Substitutions in a minibinder against the Hpt protein from Methylobacterium

The target is the Hpt protein from Methylobacterium, in a sequence that may be one domain of it: MADDPTALRDEDARITALPIHDERKYADTLDLVGEATAKRLLGRLIDQLQAAFQGDEDRAVIAREAHALISTSGLLGCDRLSELCRDLEEAAKAGLDLRGRLCTARRTRDLTAAALLALRD
The binder is a minibinder of 86 residues, and its starting sequence is: SRRRRRRRRRRRRIMRMLLDALRDAVEADDDDEETEDLVERAEEALEEDDDEEIERLLRELRKLMGKREFIRWLVDVLIRVLRQRN

Here is the predicted structure of the unmutated complex.
Amino acid sequence: MADDPTALRDEDARITALPIHDERKYADTLDLVGEATAKRLLGRLIDQLQAAFQGDEDRAVIAREAHALISTSGLLGCDRLSELCRDLEEAAKAGLDLRGRLCTARRTRDLTAAALLALRD
Amino acid sequence: SRRRRRRRRRRRRIMRMLLDALRDAVEADDDDEETEDLVERAEEALEEDDDEEIERLLRELRKLMGKREFIRWLVDVLIRVLRQRN
Repeated sequence: MADDPTALRDEDARITALPIHDERKYADTLDLVGEATAKRLLGRLIDQLQAAFQGDEDRAVIAREAHALISTSGLLGCDRLSELCRDLEEAAKAGLDLRGRLCTARRTRDLTAAALLALRD
Repeated sequence: SRRRRRRRRRRRRIMRMLLDALRDAVEADDDDEETEDLVERAEEALEEDDDEEIERLLRELRKLMGKREFIRWLVDVLIRVLRQRN
């Protein structure tokens, strides 16, 4: 049996429960690195999001883009995107079907970018 | 809860995430095995809570970066955060 329906539903619920933007995590990072540093990291992440997952379905490119987003998105409180990118990278390297994961990642990328732009202002 | 233990774990996690971001930046700009080795050794030193070794490795990395503004900046952020622990 390749997949357990209960295990798959539990993983979706876990990721869906993660916030698009966790204000407390962002504040913890801000406190540690300072406002100027946090704002520069924020700007870099926004630039990365605007460039990521632009429709080239090359697995190697998708894995690299996902990998590049994991740490900075987590640092700035974007836990849902961070975890989705971790799963996407793993799936790409494992040769799994990426269509659903990429669709979800793109939607989450857009929600994340919107949240970060509002925070910048 | 034991807030001091929570803060220490959270600080360490953020430090690890900063080092992960540094690794990504170094790998994107550089094929140099020496640079990548320095980042890997800094990550290992973080797991051992060896702040002096982390700082030494970051200063060596900083020397090698030259004109790579973002990487040098991120190294400076890490060094500053390390010195705030005191």
All structures and binding effects described here are computed predictions; none has been measured.

The first step is R80Q, on helix 4 of the binder, and its predicted binding is about unchanged relative to the parent sequence. Arg80 hydrogen-bonds through its side chain to the backbone of the target's Val33 and also to the target's Thr37. Gln80 keeps the Val33 bond and loses the Thr37 one. Glutamine is shorter and uncharged but still polar, which probably lets it do enough of the same job. The parent sequence stays as it was.

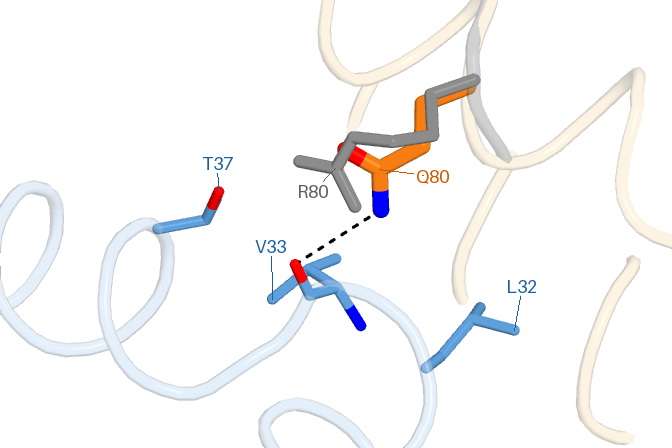
Close-up of R80Q, with the old side chain in gray, the new one in orange, and the target's Leu32, Val33 and Thr37 in blue. Throughout, dashed lines are the polar contacts of just the one model drawn; the discussion ignores those that don't recur across predictions.

The next step combines R6Y, R10Y, L18F and D24I, all on helix 1, and the set is expected to weaken the complex with the target greatly. Tyr6 only grazes the target's Asp28, where Arg6 had no steady contact. Tyr10 rests against Asp28 and Leu32 but gives up the salt bridge Arg10 made with Asp28. Phe18 reaches Val33 as well as Leu75, and Ile24 trades a hydrogen bond to His67 for contact with His67 and Ala68. The contacts grow more numerous, so they don't explain the result, and the four changes can't be separated. The parent sequence is kept.

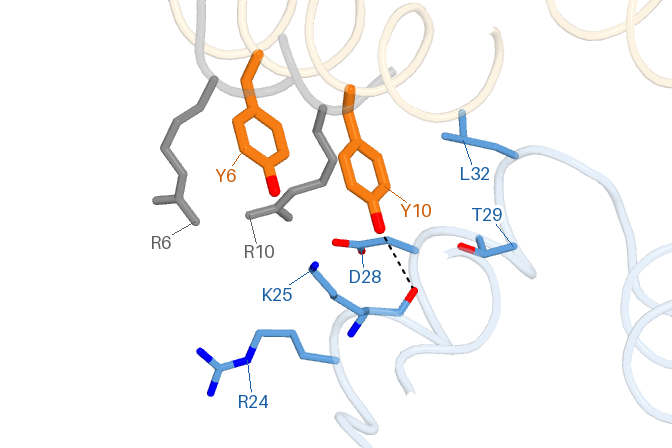
Close-up of R6Y and R10Y near the target's Arg24, Lys25, Asp28, Thr29 and Leu32.

For L18R, a single substitution on helix 1, the predicted binding outlook is strongly negative. In the parent sequence, Leu18 sits against the target's Leu75. The model gives no reliable placement for the variant, so no new contacts can be read. A likely reason is that a long, charged side chain is a poor partner for leucine. The parent sequence is unchanged.

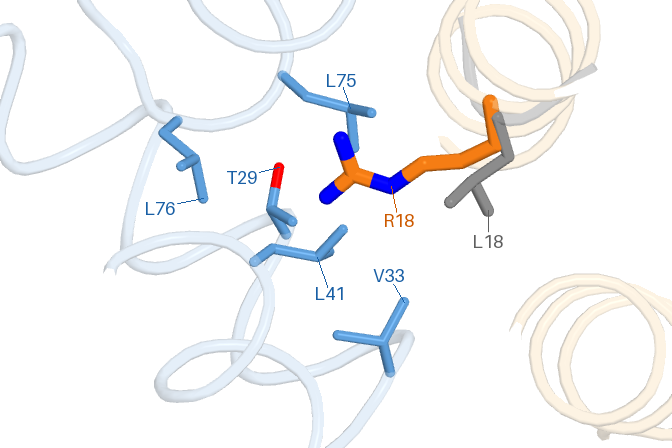
Close-up of L18R, with the variant laid onto the parent's pose, near the target's Thr29, Val33, Leu41, Leu75 and Leu76.

L18Q comes next, and its binding is predicted to be far weaker than the parent sequence's. Again the leucine contact with the target's Leu75 is what is at stake, and again the model can't place the new side chain dependably. Glutamine carries no charge, so charge alone can't account for both results at this position; polarity beside a greasy neighbor is the more likely common cause. Leu18 remains.

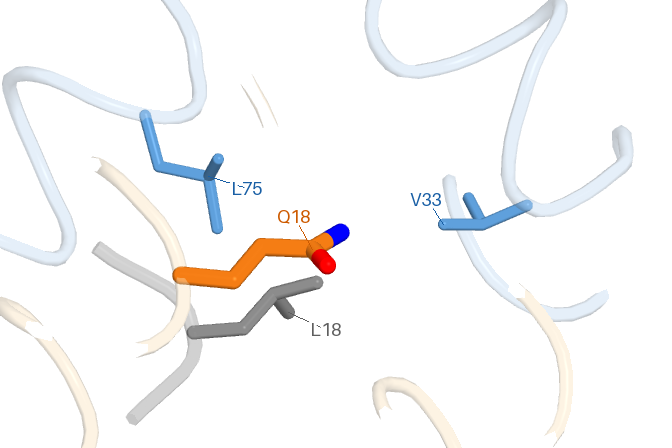
Close-up of L18Q near the target's Val33 and Leu75.

D24F, also on helix 1, is expected to strengthen the complex with the target. Asp24 makes a hydrogen bond to the target's His67. Phe24 gives that up and lies against both His67 and Ala68 instead, while the binder's Asp20 gains a hydrogen bond and close contact with the target's Ser71. The broad aromatic ring probably buries more surface here than the small, charged aspartate did. D24F is carried forward, and the parent sequence now has Phe24.

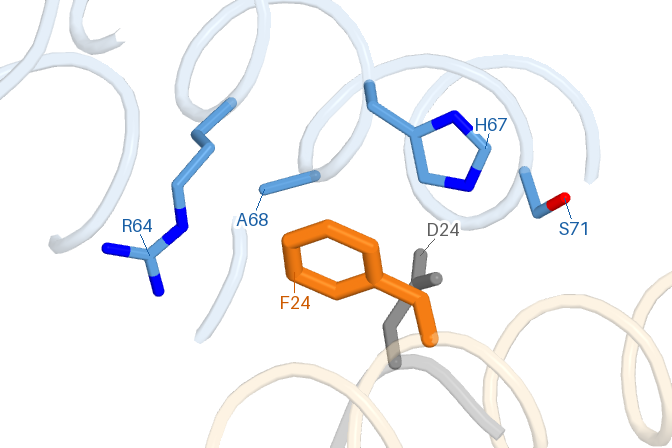
Close-up of D24F near the target's Arg64, His67, Ala68 and Ser71.

Four helix 1 substitutions follow together, R10Y, R13K, L18R and A28K, and their joint binding outlook is predicted to be strongly negative. In the parent sequence, Arg10 and Arg13 both form salt bridges with the target's Asp28, Leu18 touches Leu75, and Ala28 has no steady contact. None of the four new side chains is placed with any certainty. L18R alone already carried a large predicted loss, which may contribute here, but the shares of the other three can't be told apart. None is kept.

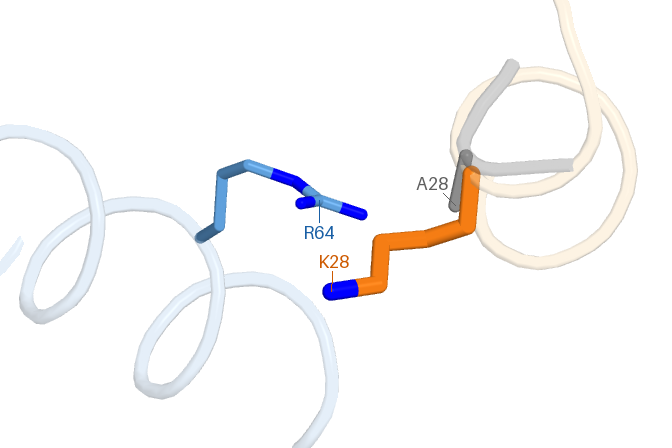
Close-up of A28K, with the variant laid onto the parent's pose, near the target's Arg64.

I14L, on helix 1, has predicted binding that is weaker relative to the parent sequence. Ile14 lies against the target's Asp28 and Leu32, whereas Leu14 keeps only Leu32. Nearby, the binder's Arg11 also loses its contact with Leu32. The two side chains are equally greasy and differ only in where they branch, so the likely issue is shape rather than polarity. Ile14 stays.

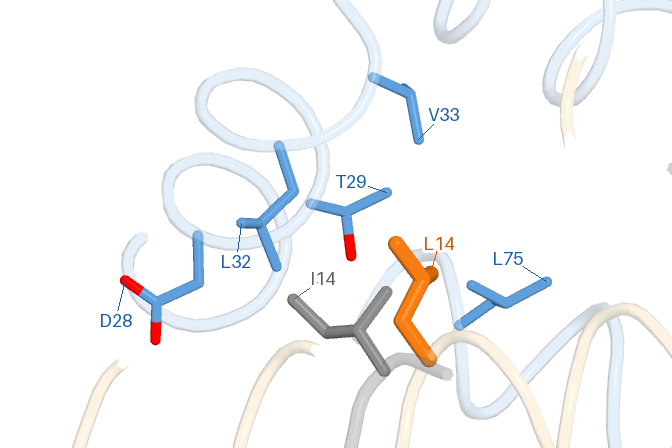
Close-up of I14L near the target's Asp28, Thr29, Leu32, Val33 and Leu75.

F70L moves to helix 4, and it is expected to leave the complex with the target about unchanged. Phe70 sits against the target's Arg44, and Leu70 does the same. The aromatic ring seems to add little that a smaller apolar side chain can't supply. The parent sequence keeps Phe70.

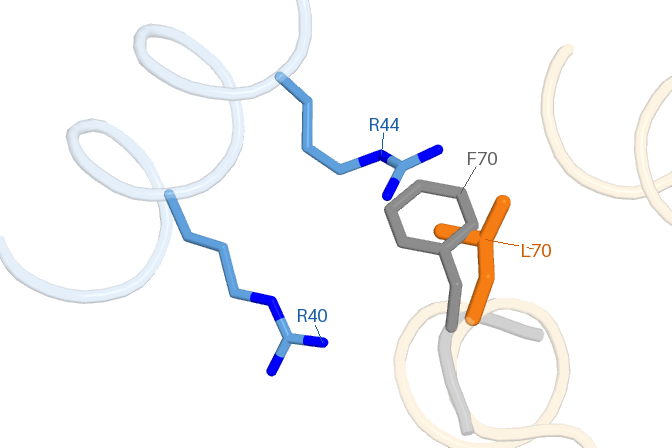
Close-up of F70L near the target's Arg40 and Arg44.

With L18F, now tried by itself, the binding outlook is predicted to be negative. Phe18 touches more of the target than Leu18 does, meeting Thr29, Val33 and Leu41 as well as Leu75. Elsewhere, though, Arg11 loses Leu32 and Asp20 loses its close contact with Ser71. The bulkier ring may fit only at the expense of its neighbors, but that is an inference, and the count of contacts at position 18 would suggest the opposite. Leu18 is retained.

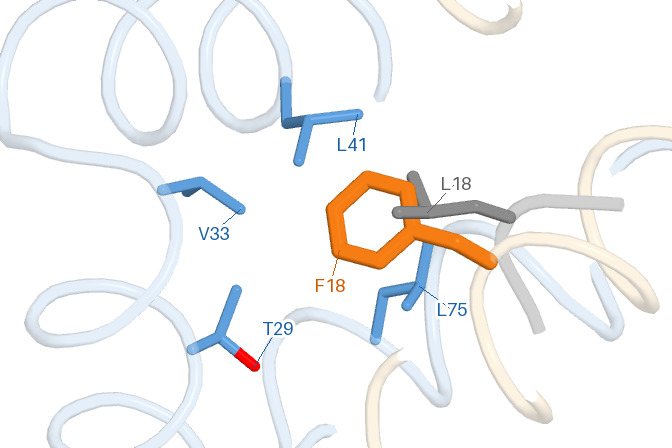
Close-up of L18F near the target's Thr29, Val33, Leu41 and Leu75.

R80Q returns, this time on the parent sequence that has Phe24, and its predicted binding is again about unchanged relative to that parent. The contacts change as they did before: the side chain's hydrogen bond to the backbone of the target's Val33 survives, and the one to Thr37 goes. That the Thr37 bond can be lost without a predicted penalty suggests it contributes little. Arg80 stays in the parent sequence.

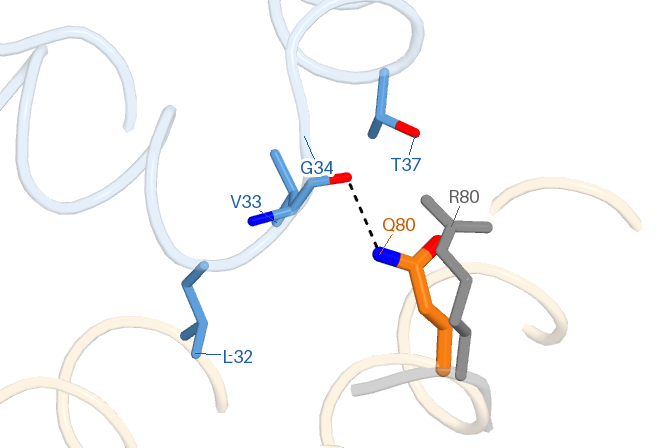
Close-up of R80Q near the target's Leu32, Val33, Gly34 and Thr37.

R10N, D20Y and A28K on helix 1 join E69Y on helix 4, and together they are expected to leave the complex with the target about unchanged. Asn10 replaces a salt bridge to the target's Asp28 with a hydrogen bond. Tyr20 trades Asp20's hydrogen bond to Ser71 for contact with Ile70 and Ser71. Lys28 still finds no steady partner, and Tyr69 drops Glu69's salt bridge with Arg40. Around them, Arg7 gains a salt bridge with Asp31, while Arg13 loses its own with Asp28. Gains and losses may cancel, though the set can't show which matter. None is adopted.

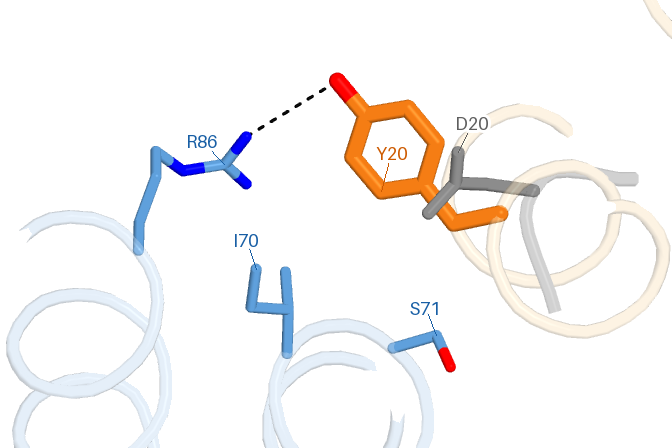
Close-up of D20Y near the target's Ile70, Ser71 and Arg86.

The following step takes R13W and A28G on helix 1, E69K on helix 4 and Q84E in a loop, with a combined binding outlook predicted to be negative. Trp13 leaves the salt bridge with the target's Asp28 and settles against Gly74 and Leu75. Gly28 makes no contact, as before. Lys69 puts a positive charge where Glu69 had paired with the target's Arg40, and Glu84 loses Gln84's side-chain hydrogen bond to the backbone of Leu32. Losing two salt bridges is a plausible cause, but no one substitution can be singled out. The parent sequence stands.

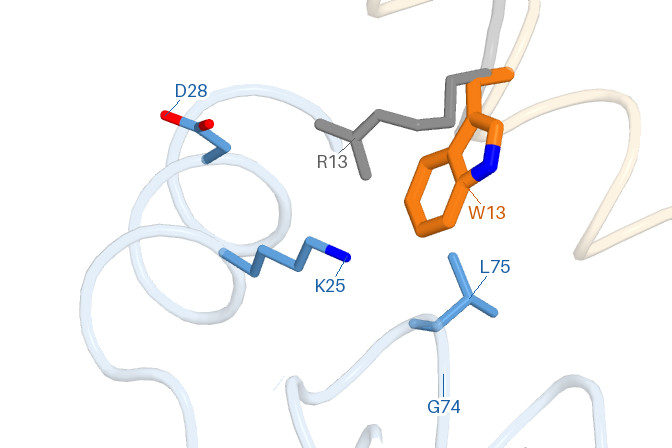
Close-up of R13W near the target's Lys25, Asp28, Gly74 and Leu75.

I14Y, M17L and F24L on helix 1 are combined with V81M on helix 4, and the predicted binding is far weaker relative to the parent sequence. All four positions are apolar contact points: Ile14 on the target's Asp28 and Leu32, Met17 on Gly74 and Leu75, Phe24 on His67 and Ala68, and Val81 on Leu32. The model doesn't place the new side chains securely. Every replacement is still largely apolar, so altered size and shape are the likelier trouble, with no way to say at which position. All four revert.

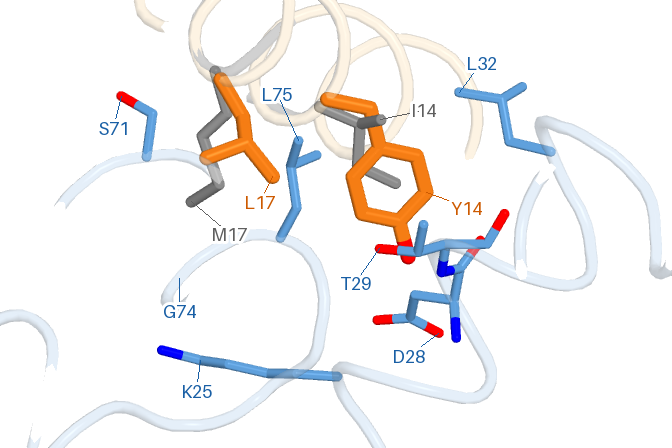
Close-up of I14Y and M17L, with the variants laid onto the parent's pose, near the target's Lys25, Asp28, Thr29, Leu32, Ser71, Gly74 and Leu75.

F70Y, on helix 4, is expected to strengthen the complex with the target. Tyr70 stays against the target's Arg44, as Phe70 did, and adds a hydrogen bond to it. The hydroxyl group is the only chemical difference between the two side chains, so that polar addition is the probable source of the gain. F70Y is carried forward, and the parent sequence now has Phe24 and Tyr70.

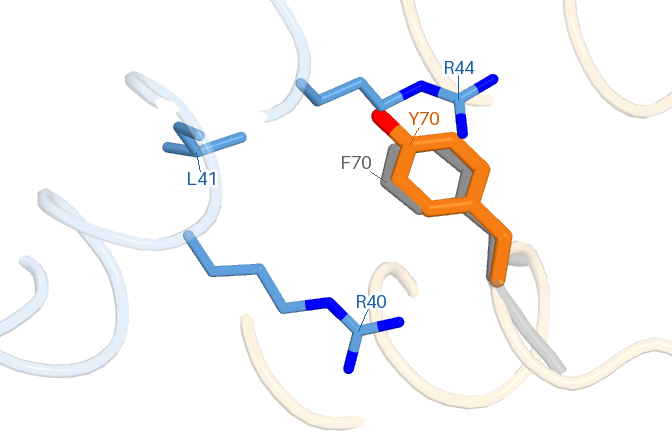
Close-up of F70Y near the target's Arg40, Leu41 and Arg44.

For R10K and I14V on helix 1 with W73F and R80N on helix 4, the joint binding outlook is predicted to be negative. Lys10 moves its salt bridge from the target's Asp28 to Asp31. Val14 exchanges Leu75 for Thr29, Phe73 keeps all of Trp73's contacts with Thr37, Arg40 and Leu41, and Asn80 loses its steady contact. The salt bridge from Glu69 to Arg40 and the hydrogen bond from Tyr70 to Arg44 also disappear. These polar losses may explain the drop, but they can't be traced to one substitution. The parent sequence is kept.

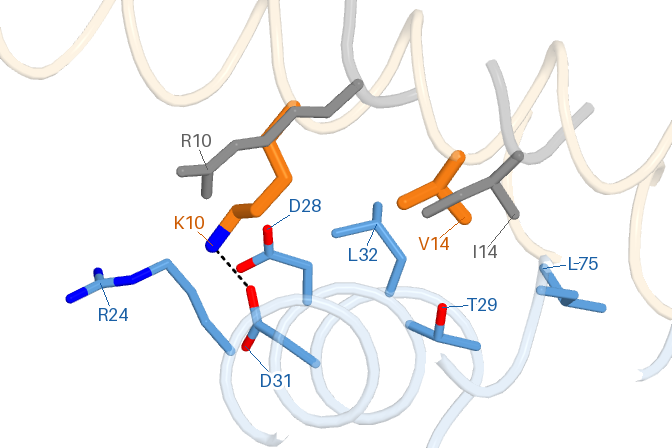
Close-up of R10K and I14V near the target's Arg24, Asp28, Thr29, Asp31, Leu32 and Leu75.

A28E, near the end of helix 1, has predicted binding about unchanged relative to the parent sequence. Ala28 touches nothing steadily, while Glu28 forms a salt bridge with the target's Arg64. The opposite charges suit each other, yet the new pair brings no predicted gain; the cost of stripping water from both charges may offset it. Ala28 remains for now.

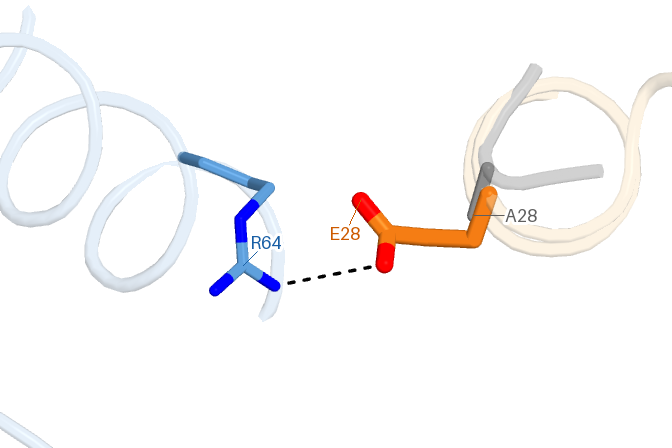
Close-up of A28E near the target's Arg64.

E48D, on helix 2, is expected to leave the complex with the target about unchanged. Neither Glu48 nor Asp48 has a steady target contact, and both carry a negative charge, so little change is reasonable. Ile14 does lose its contact with the target's Leu75 in this model, without a clear predicted penalty. Glu48 stays.

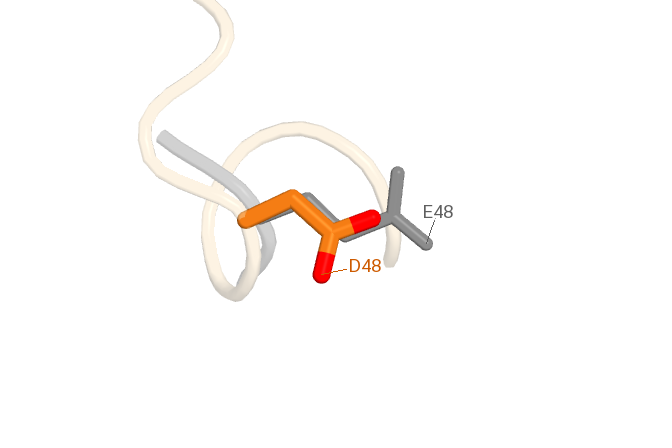
Close-up of E48D, where no target residue is close enough to be drawn.

D20G, A25E and A28E on helix 1 are then joined with W73F on helix 4, and the binding outlook for the set is predicted to be positive. Gly20 gives up nearly all of Asp20's contact with the target's Ser71. Glu25 forms a new salt bridge with Arg44, and Glu28 forms one with Arg64. Phe73 keeps Trp73's contacts with Thr37, Arg40 and Leu41. Tyr70 loses its hydrogen bond to Arg44 but still rests against it. The two added salt bridges are a reasonable explanation, though A28E alone made no predicted difference and the others weren't isolated together with it. All four are carried forward.

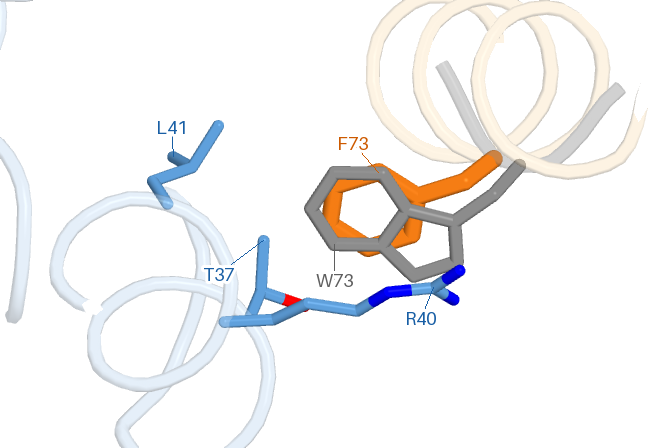
Close-up of W73F near the target's Thr37, Arg40 and Leu41.

This last parent sequence is the best design overall, and it is predicted to bind far better than the starting one. It carries D20G, D24F, A25E, A28E, F70Y and W73F, and its interface is modelled with confidence.

The final sequence is: SRRRRRRRRRRRRIMRMLLGALRFEVEEDDDDEETEDLVERAEEALEEDDDEEIERLLRELRKLMGKREYIRFLVDVLIRVLRQRN

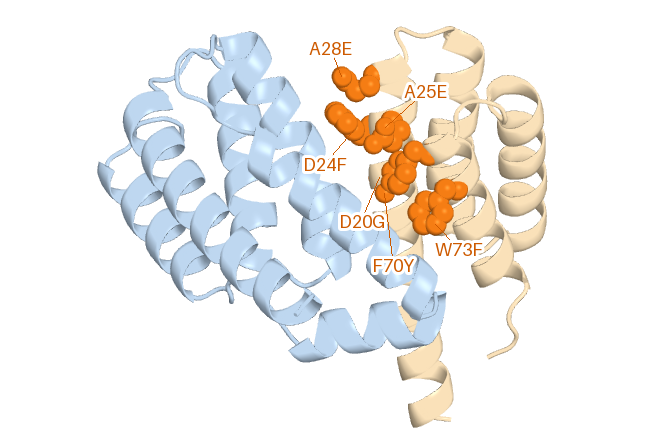
The whole final complex, with the target in pale blue, the binder in pale orange, and the side chains that differ from the start as orange spheres.

What this target wants, as far as the predictions go, is an apolar strip on helices 1 and 4 of the binder, bordered by well-matched charges. Position 18 is the most demanding: they favor leucine against the target's Leu75, and arginine, glutamine and phenylalanine each do worse there alone. Position 14 favors isoleucine over leucine; valine and tyrosine appear only in losing sets. Position 24 favors a phenylalanine over aspartate, to cover His67 and Ala68. Met17, Val77 and Val81 supply further apolar contact, though none is tested by itself.

At position 70 the predictions favor tyrosine beside Arg44, with phenylalanine and leucine about equal behind it. Position 73 needs a large aromatic side chain in every design tried, but whether phenylalanine beats tryptophan is unresolved. Position 80 tolerates glutamine in place of arginine.

For charges, the sensible choice is acidic side chains facing the target's arginines: Glu25 toward Arg44, Glu28 toward Arg64 and Glu69 toward Arg40. The support is indirect, since Glu28 alone is neutral, Glu25 is seen only in a set, and Glu69 can be lost in a set that holds even. Basic residues at 10 and 13 suit the target's Asp28, although asparagine at 10 is tolerated in one set. Asp20's bond to Ser71 looks dispensable.

The clearest thing to avoid is a polar or oversized side chain at position 18. The broader caution is that added contacts don't guarantee a better prediction: L18F gains several and still falls behind.